Mutating a minibinder against urease

The target is a eukaryotic urease, with the sequence: MKLSPREVEKLSLHNAGYLAQKRLARGLQLNYTEAVALIATQILEFVRDGDKTVAELMDLGKQLLGRRQVLPAVPHLLHTVQVEGTFPDGTKLITVHDAIASEDGNLKLALHGSFLPGRE

The starting minibinder is: SDDEAADDVELSANEHGQRLLRLLVRALARLAQGDERGARRAFRRIFRLMRANPQHRELIRQAMDFARDVFADNELAMDLLRQQ

All structures here are computed, as is every verdict on whether a mutation strengthens, weakens or maintains binding; nothing is measured.

What happens when the binder takes Q18M/R30K? The result is a poorer predicted binder. Q18, in the binder's second helix, rests against target V36 and hydrogen bonds to the backbone of target T80 and Q82. Methionine lies against V36, V81 and Q82 but gives up those bonds. Further along the helix, R30 has a salt bridge with target E9 that lysine does not keep. Either loss could matter, and the starting design remains the parent sequence, the one the next mutation is made on.

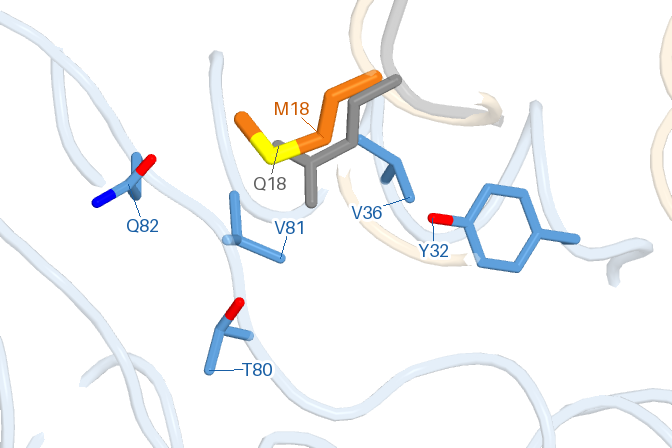
Q18M beside target Y32, V36, T80, V81 and Q82, with the old side chain in gray, the new one in orange and the target's residues in blue. Each close-up shows one of several predicted models, with close polar atoms joined by dashes; some don't hold up in repeat predictions, and the text doesn't count them.

How does V70A, in the binder's fourth helix, fare? The modelled interface improves. Valine only grazes target L19, as does alanine, and nearby binder F66 loses its contact with target E34, so the contacts do not explain the gain. V70A joins the parent sequence.

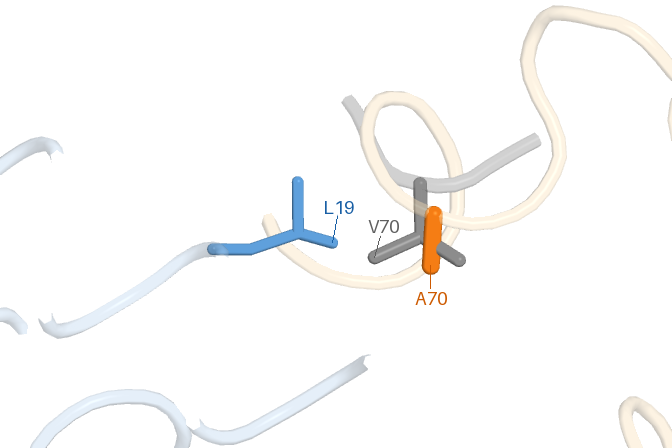
V70A next to target L19.

What does R30I do to the binder? It is predicted to be tolerated, ranking about level with the parent sequence. The salt bridge to target E9 disappears, and isoleucine finds no lasting partner. That bridge seems dispensable, perhaps because binder R26 also pairs with E9. This casts suspicion on Q18M in the first design, though without isolating it. The parent sequence keeps R30.

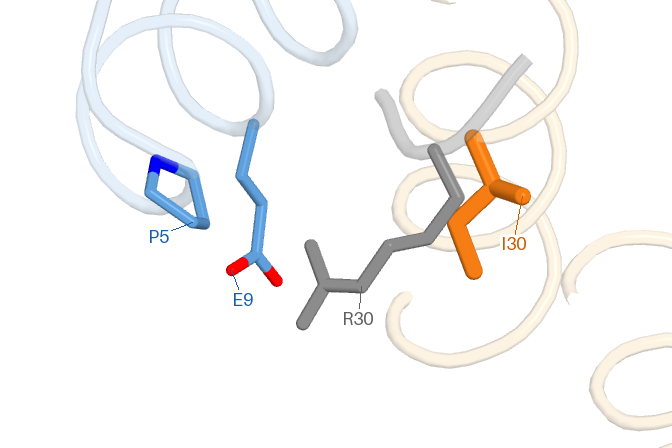
R30I with target P5 and E9.

And A29R, one position earlier in the binder? This mutation is predicted to destabilize the complex. Alanine sits against target V8 and E9, while its backbone hydrogen bonds to target S12. Arginine still touches V8 and E9, but the bond to S12 goes, along with the salt bridges from binder R26 and R30 to E9. A positive charge might seem a good match for that glutamate, yet the long side chain probably disturbs a close fit between the helices. A29 stays.

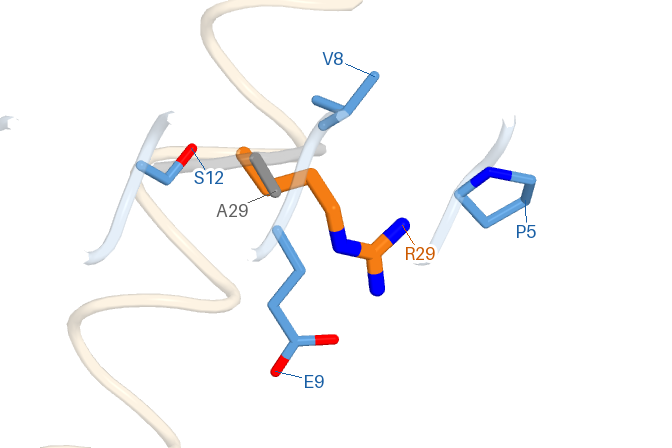
A29R among target P5, V8, E9 and S12.

What about R30M in the binder? Predicted binding is essentially unchanged. Like isoleucine, methionine gives up the salt bridge to target E9 and makes no persistent contact in its place. The agreement suggests that position 30 contributes little to the interface, and the parent sequence is left as it is.

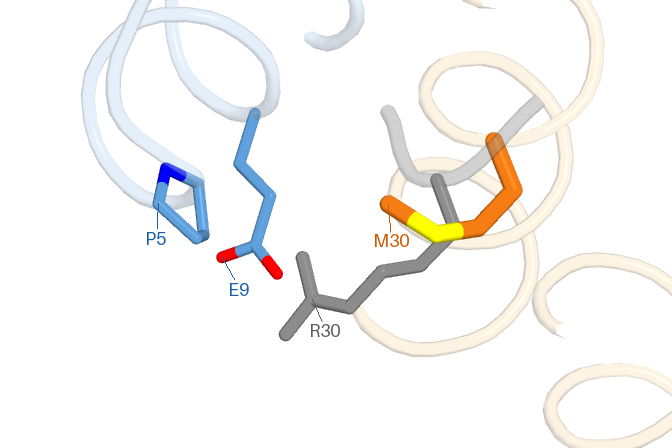
R30M with target P5 and E9.

How does the binder respond to V25Y? The mutation is predicted to be severely damaging. V25, in the second helix, nestles against E9, S12 and L13 on a target helix. With tyrosine there, the binder can no longer be placed reliably, so there are no new contacts to read. The likely cause is that a large aromatic ring cannot fit where the compact valine does, and the mutation is dropped.

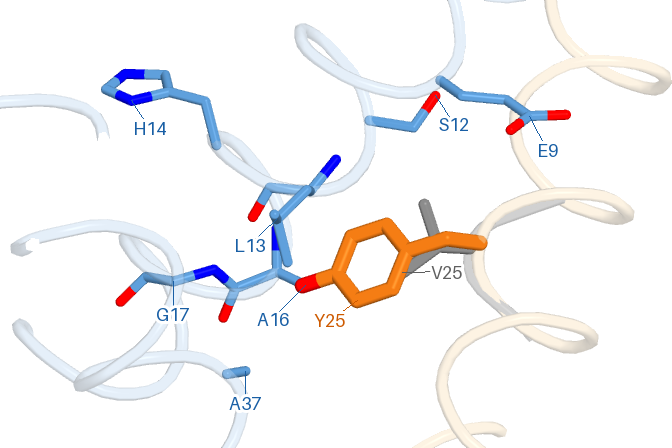
V25Y laid onto the earlier design's pose, with target E9, S12, L13, H14, A16, G17 and A37.

What comes of pairing N14T/F66V in the binder? This design is a far poorer predicted binder, with no trustworthy model of the complex. In the parent sequence, N14 hydrogen bonds to target Y32 and T80 and to the backbone of H79 and T80, while F66 lies against target A16 and T33. Threonine may be unable to reproduce the amide's bonds, and valine would cover less surface than the ring. The blame cannot be divided between them, and neither is kept.

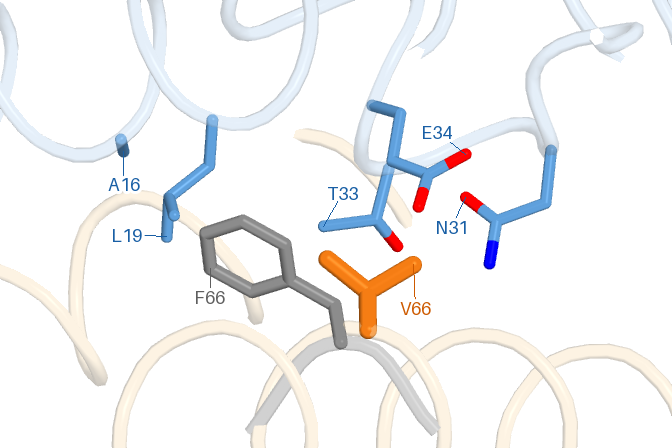
F66V laid onto the earlier design's pose, with target A16, L19, N31, T33 and E34.

What is the effect of Q18L alone on the binder? The modelled interface deteriorates sharply, and the binding mode becomes uncertain. Leucine could in principle cover target V36, but its side chain cannot make glutamine's hydrogen bonds to the backbone of target T80 and Q82. Methionine lacks those bonds too, so both designs fit the idea that this edge of a target strand needs a polar partner. Q18 remains.

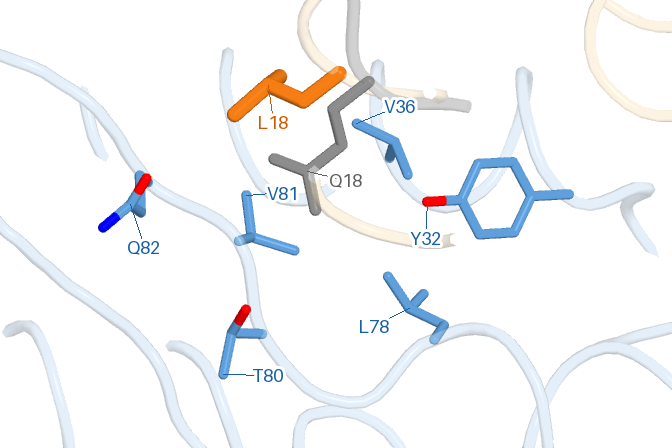
Q18L near target Y32, V36, L78, T80, V81 and Q82.

Where does V25Q leave the binder? It is predicted to destabilize the complex greatly, and no dependable arrangement of the chains emerges. Glutamine is slimmer than tyrosine, but it would bring a polar amide into the spot where valine meets target E9, S12 and L13. Burying an amide without good hydrogen bond partners is costly, which suggests that this position needs nonpolar character as well as the right size. The parent sequence is unchanged.

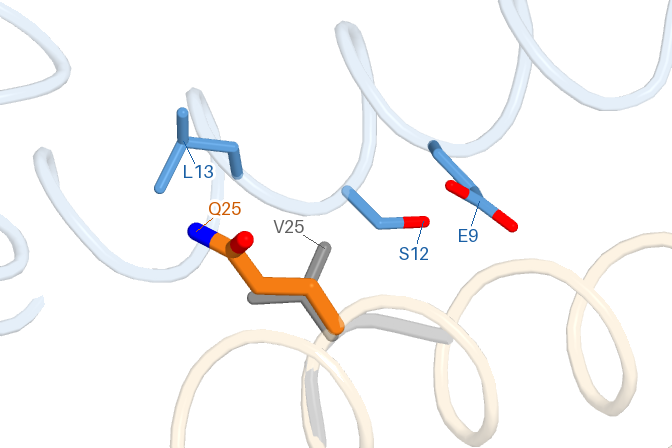
V25Q laid onto the earlier design's pose, with target E9, S12 and L13.

How do the binder mutations L28M/A63H perform together? The pair is predicted to be tolerated, with no clear gain. L28 only brushes target S12, whereas methionine settles against S12 and N15. A63 is in marginal contact with target T33, whereas histidine lies against Y32 and T33 and hydrogen bonds to T33. Elsewhere, binder N14, Q18 and F66 gain contacts with target T80, V81 and E34, respectively. However, N14 loses its backbone bond to Y32, Q18 leaves V36, and binder L21 leaves T33. The gains and losses may cancel, and the pair is not carried forward.

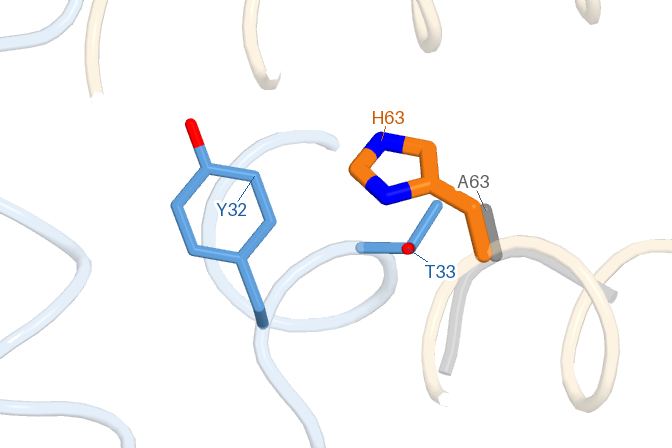
A63H beside target Y32 and T33.

What if the binder takes V25I/L28M? The combination is predicted to stabilize the complex. Isoleucine meets the same target residues as valine, E9, S12 and L13, adding a carbon while staying branched and nonpolar. M28 again reaches target S12 and N15, where leucine hardly made contact. Fuller packing along this target helix is a plausible explanation, but neither mutation is tested alone, so the credit belongs to the pair. Both enter the parent sequence.

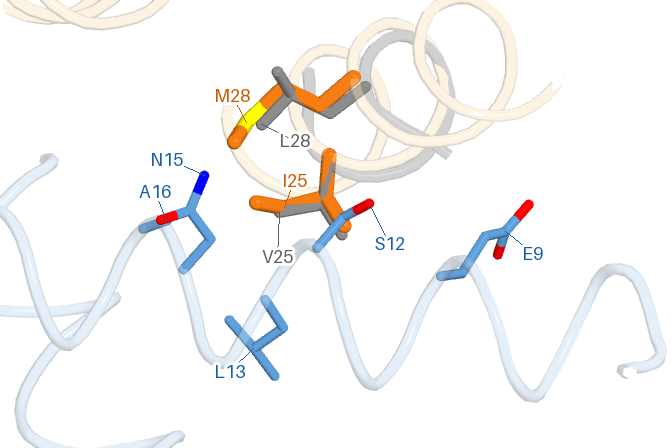
V25I/L28M with target E9, S12, L13, N15 and A16.

What does A63L bring to the binder? It is predicted to be highly damaging. Leucine, like alanine, only skims target T33. Binder Q18 gains a backbone bond to target Y32 and binder F66 regains target E34, while binder N14 loses a hydrogen bond to Y32, and binder Q18 and L21 lose target V36 and T33, respectively. Those packing losses also occur in the tolerated A63H design, so they do not explain the size of the drop. Bulk alone seems an unlikely cause too; leucine may suffer because it cannot hydrogen bond to T33 as histidine does. A63 is retained.

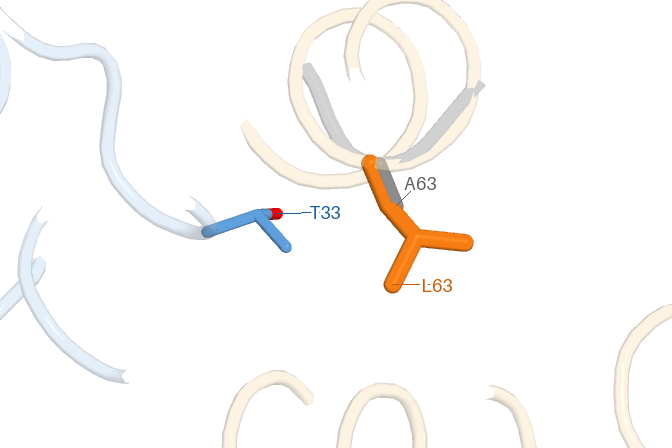
A63L next to target T33.

How does G17I, in the binder's second helix, turn out? It gives a much poorer predicted binder, whose position on the target is unresolved. Glycine makes only glancing contact with target Y32, but that need not mean there is room to spare. Its lack of a side chain probably lets the helix approach closely, and isoleucine would push the two surfaces apart. The parent sequence keeps its glycine.

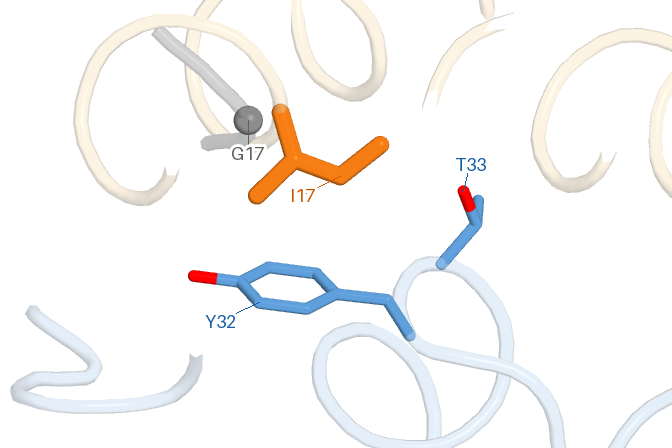
G17I with target Y32 and T33.

What happens with I25Q in the binder? The modelled interface deteriorates drastically, again leaving no credible placement. Isoleucine's fit against target E9, S12 and L13 is traded for a polar side chain, with the same result as V25Q even though M28 is now present. This strengthens the inference that the site prefers a compact hydrocarbon, and I25 stays.

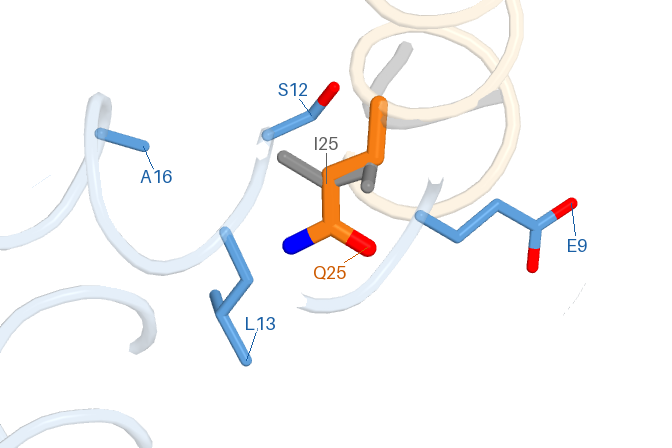
I25Q among target E9, S12, L13 and A16.

And Q62H, in the binder's fourth helix? This mutation is predicted to be advantageous. Glutamine rests on target N31, bonds to it through its own backbone, and hydrogen bonds to the backbone of target Y32. Histidine preserves all of this and also lies against Y32. Next door, binder A63 gains a backbone bond to target T33, although binder N14 loses a hydrogen bond to Y32. The ring probably helps by adding packing surface while still serving as a polar partner. Q62H becomes part of the parent sequence.

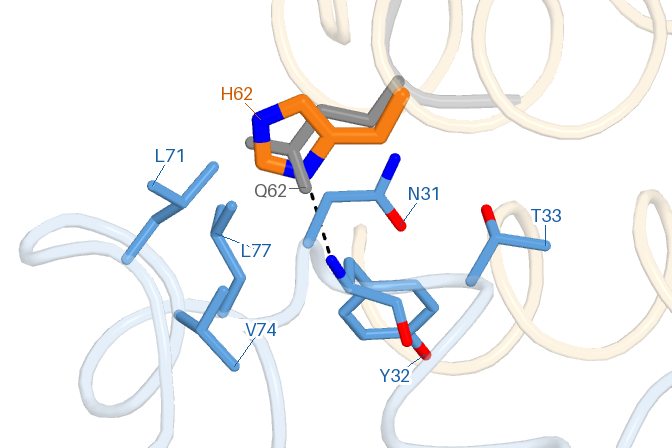
Q62H with target N31, Y32, T33, L71, V74 and L77.

What does the charge reversal E10R do in a binder loop? It leaves predicted binding about where it was. Neither glutamate nor arginine holds a contact with the target, so the charge here presumably matters little to the interface. The mutation is not adopted.

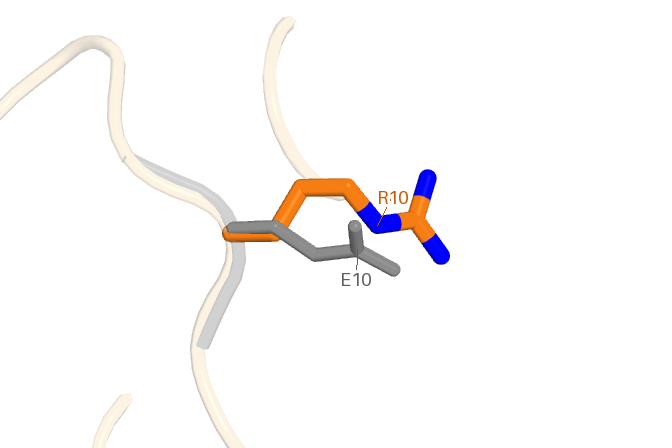
E10R, with no target residue close enough to be drawn.

The best design overall carries V25I/L28M/Q62H/V70A. It is a far better predicted binder than the starting design, and its interface is modelled with confidence.

Its sequence is: SDDEAADDVELSANEHGQRLLRLLIRAMARLAQGDERGARRAFRRIFRLMRANPQHRELIRHAMDFARDAFADNELAMDLLRQQ

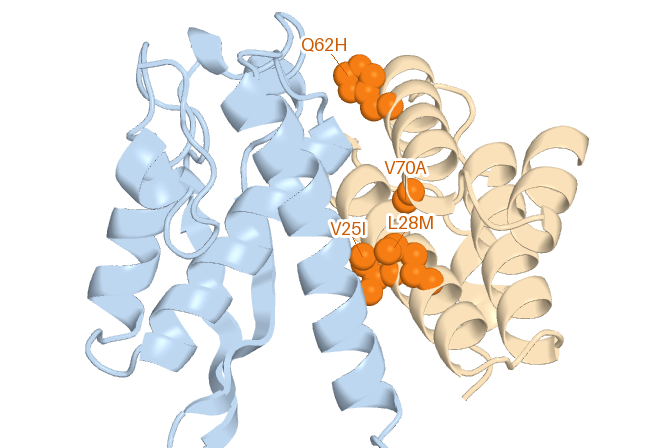
The whole final complex, with the target in pale blue, the binder in pale orange and the side chains that differ from the start as orange spheres.

The predictions favor a binder that fits closely against this urease with its second and fourth helices. Facing target V8, E9, S12 and L13, they favor a small residue at binder position 29 and a branched, nonpolar one at 25, with the pairing of I25 and M28 doing best. Binder L21 continues that nonpolar face over target T33, V36 and A37, and glycine appears to suit the approach to target Y32 at position 17. Toward target H79 and T80, the models favor keeping the hydrogen-bonding amides of binder N14 and Q18, with the clearer evidence for Q18.

On the binder's fourth helix, the predictions favor histidine at 62 against target N31 and Y32, and alanine at 63 and 70. Binder L59 covers target Y32 and L77, and binder F66 covers target A16 and T33, though neither is tested alone. Binder positions 10 and 30 look permissive. The changes to avoid, by these predictions, are tyrosine or glutamine at 25, arginine at 29, isoleucine at 17, leucine at 63, and a nonpolar replacement for the glutamine at 18.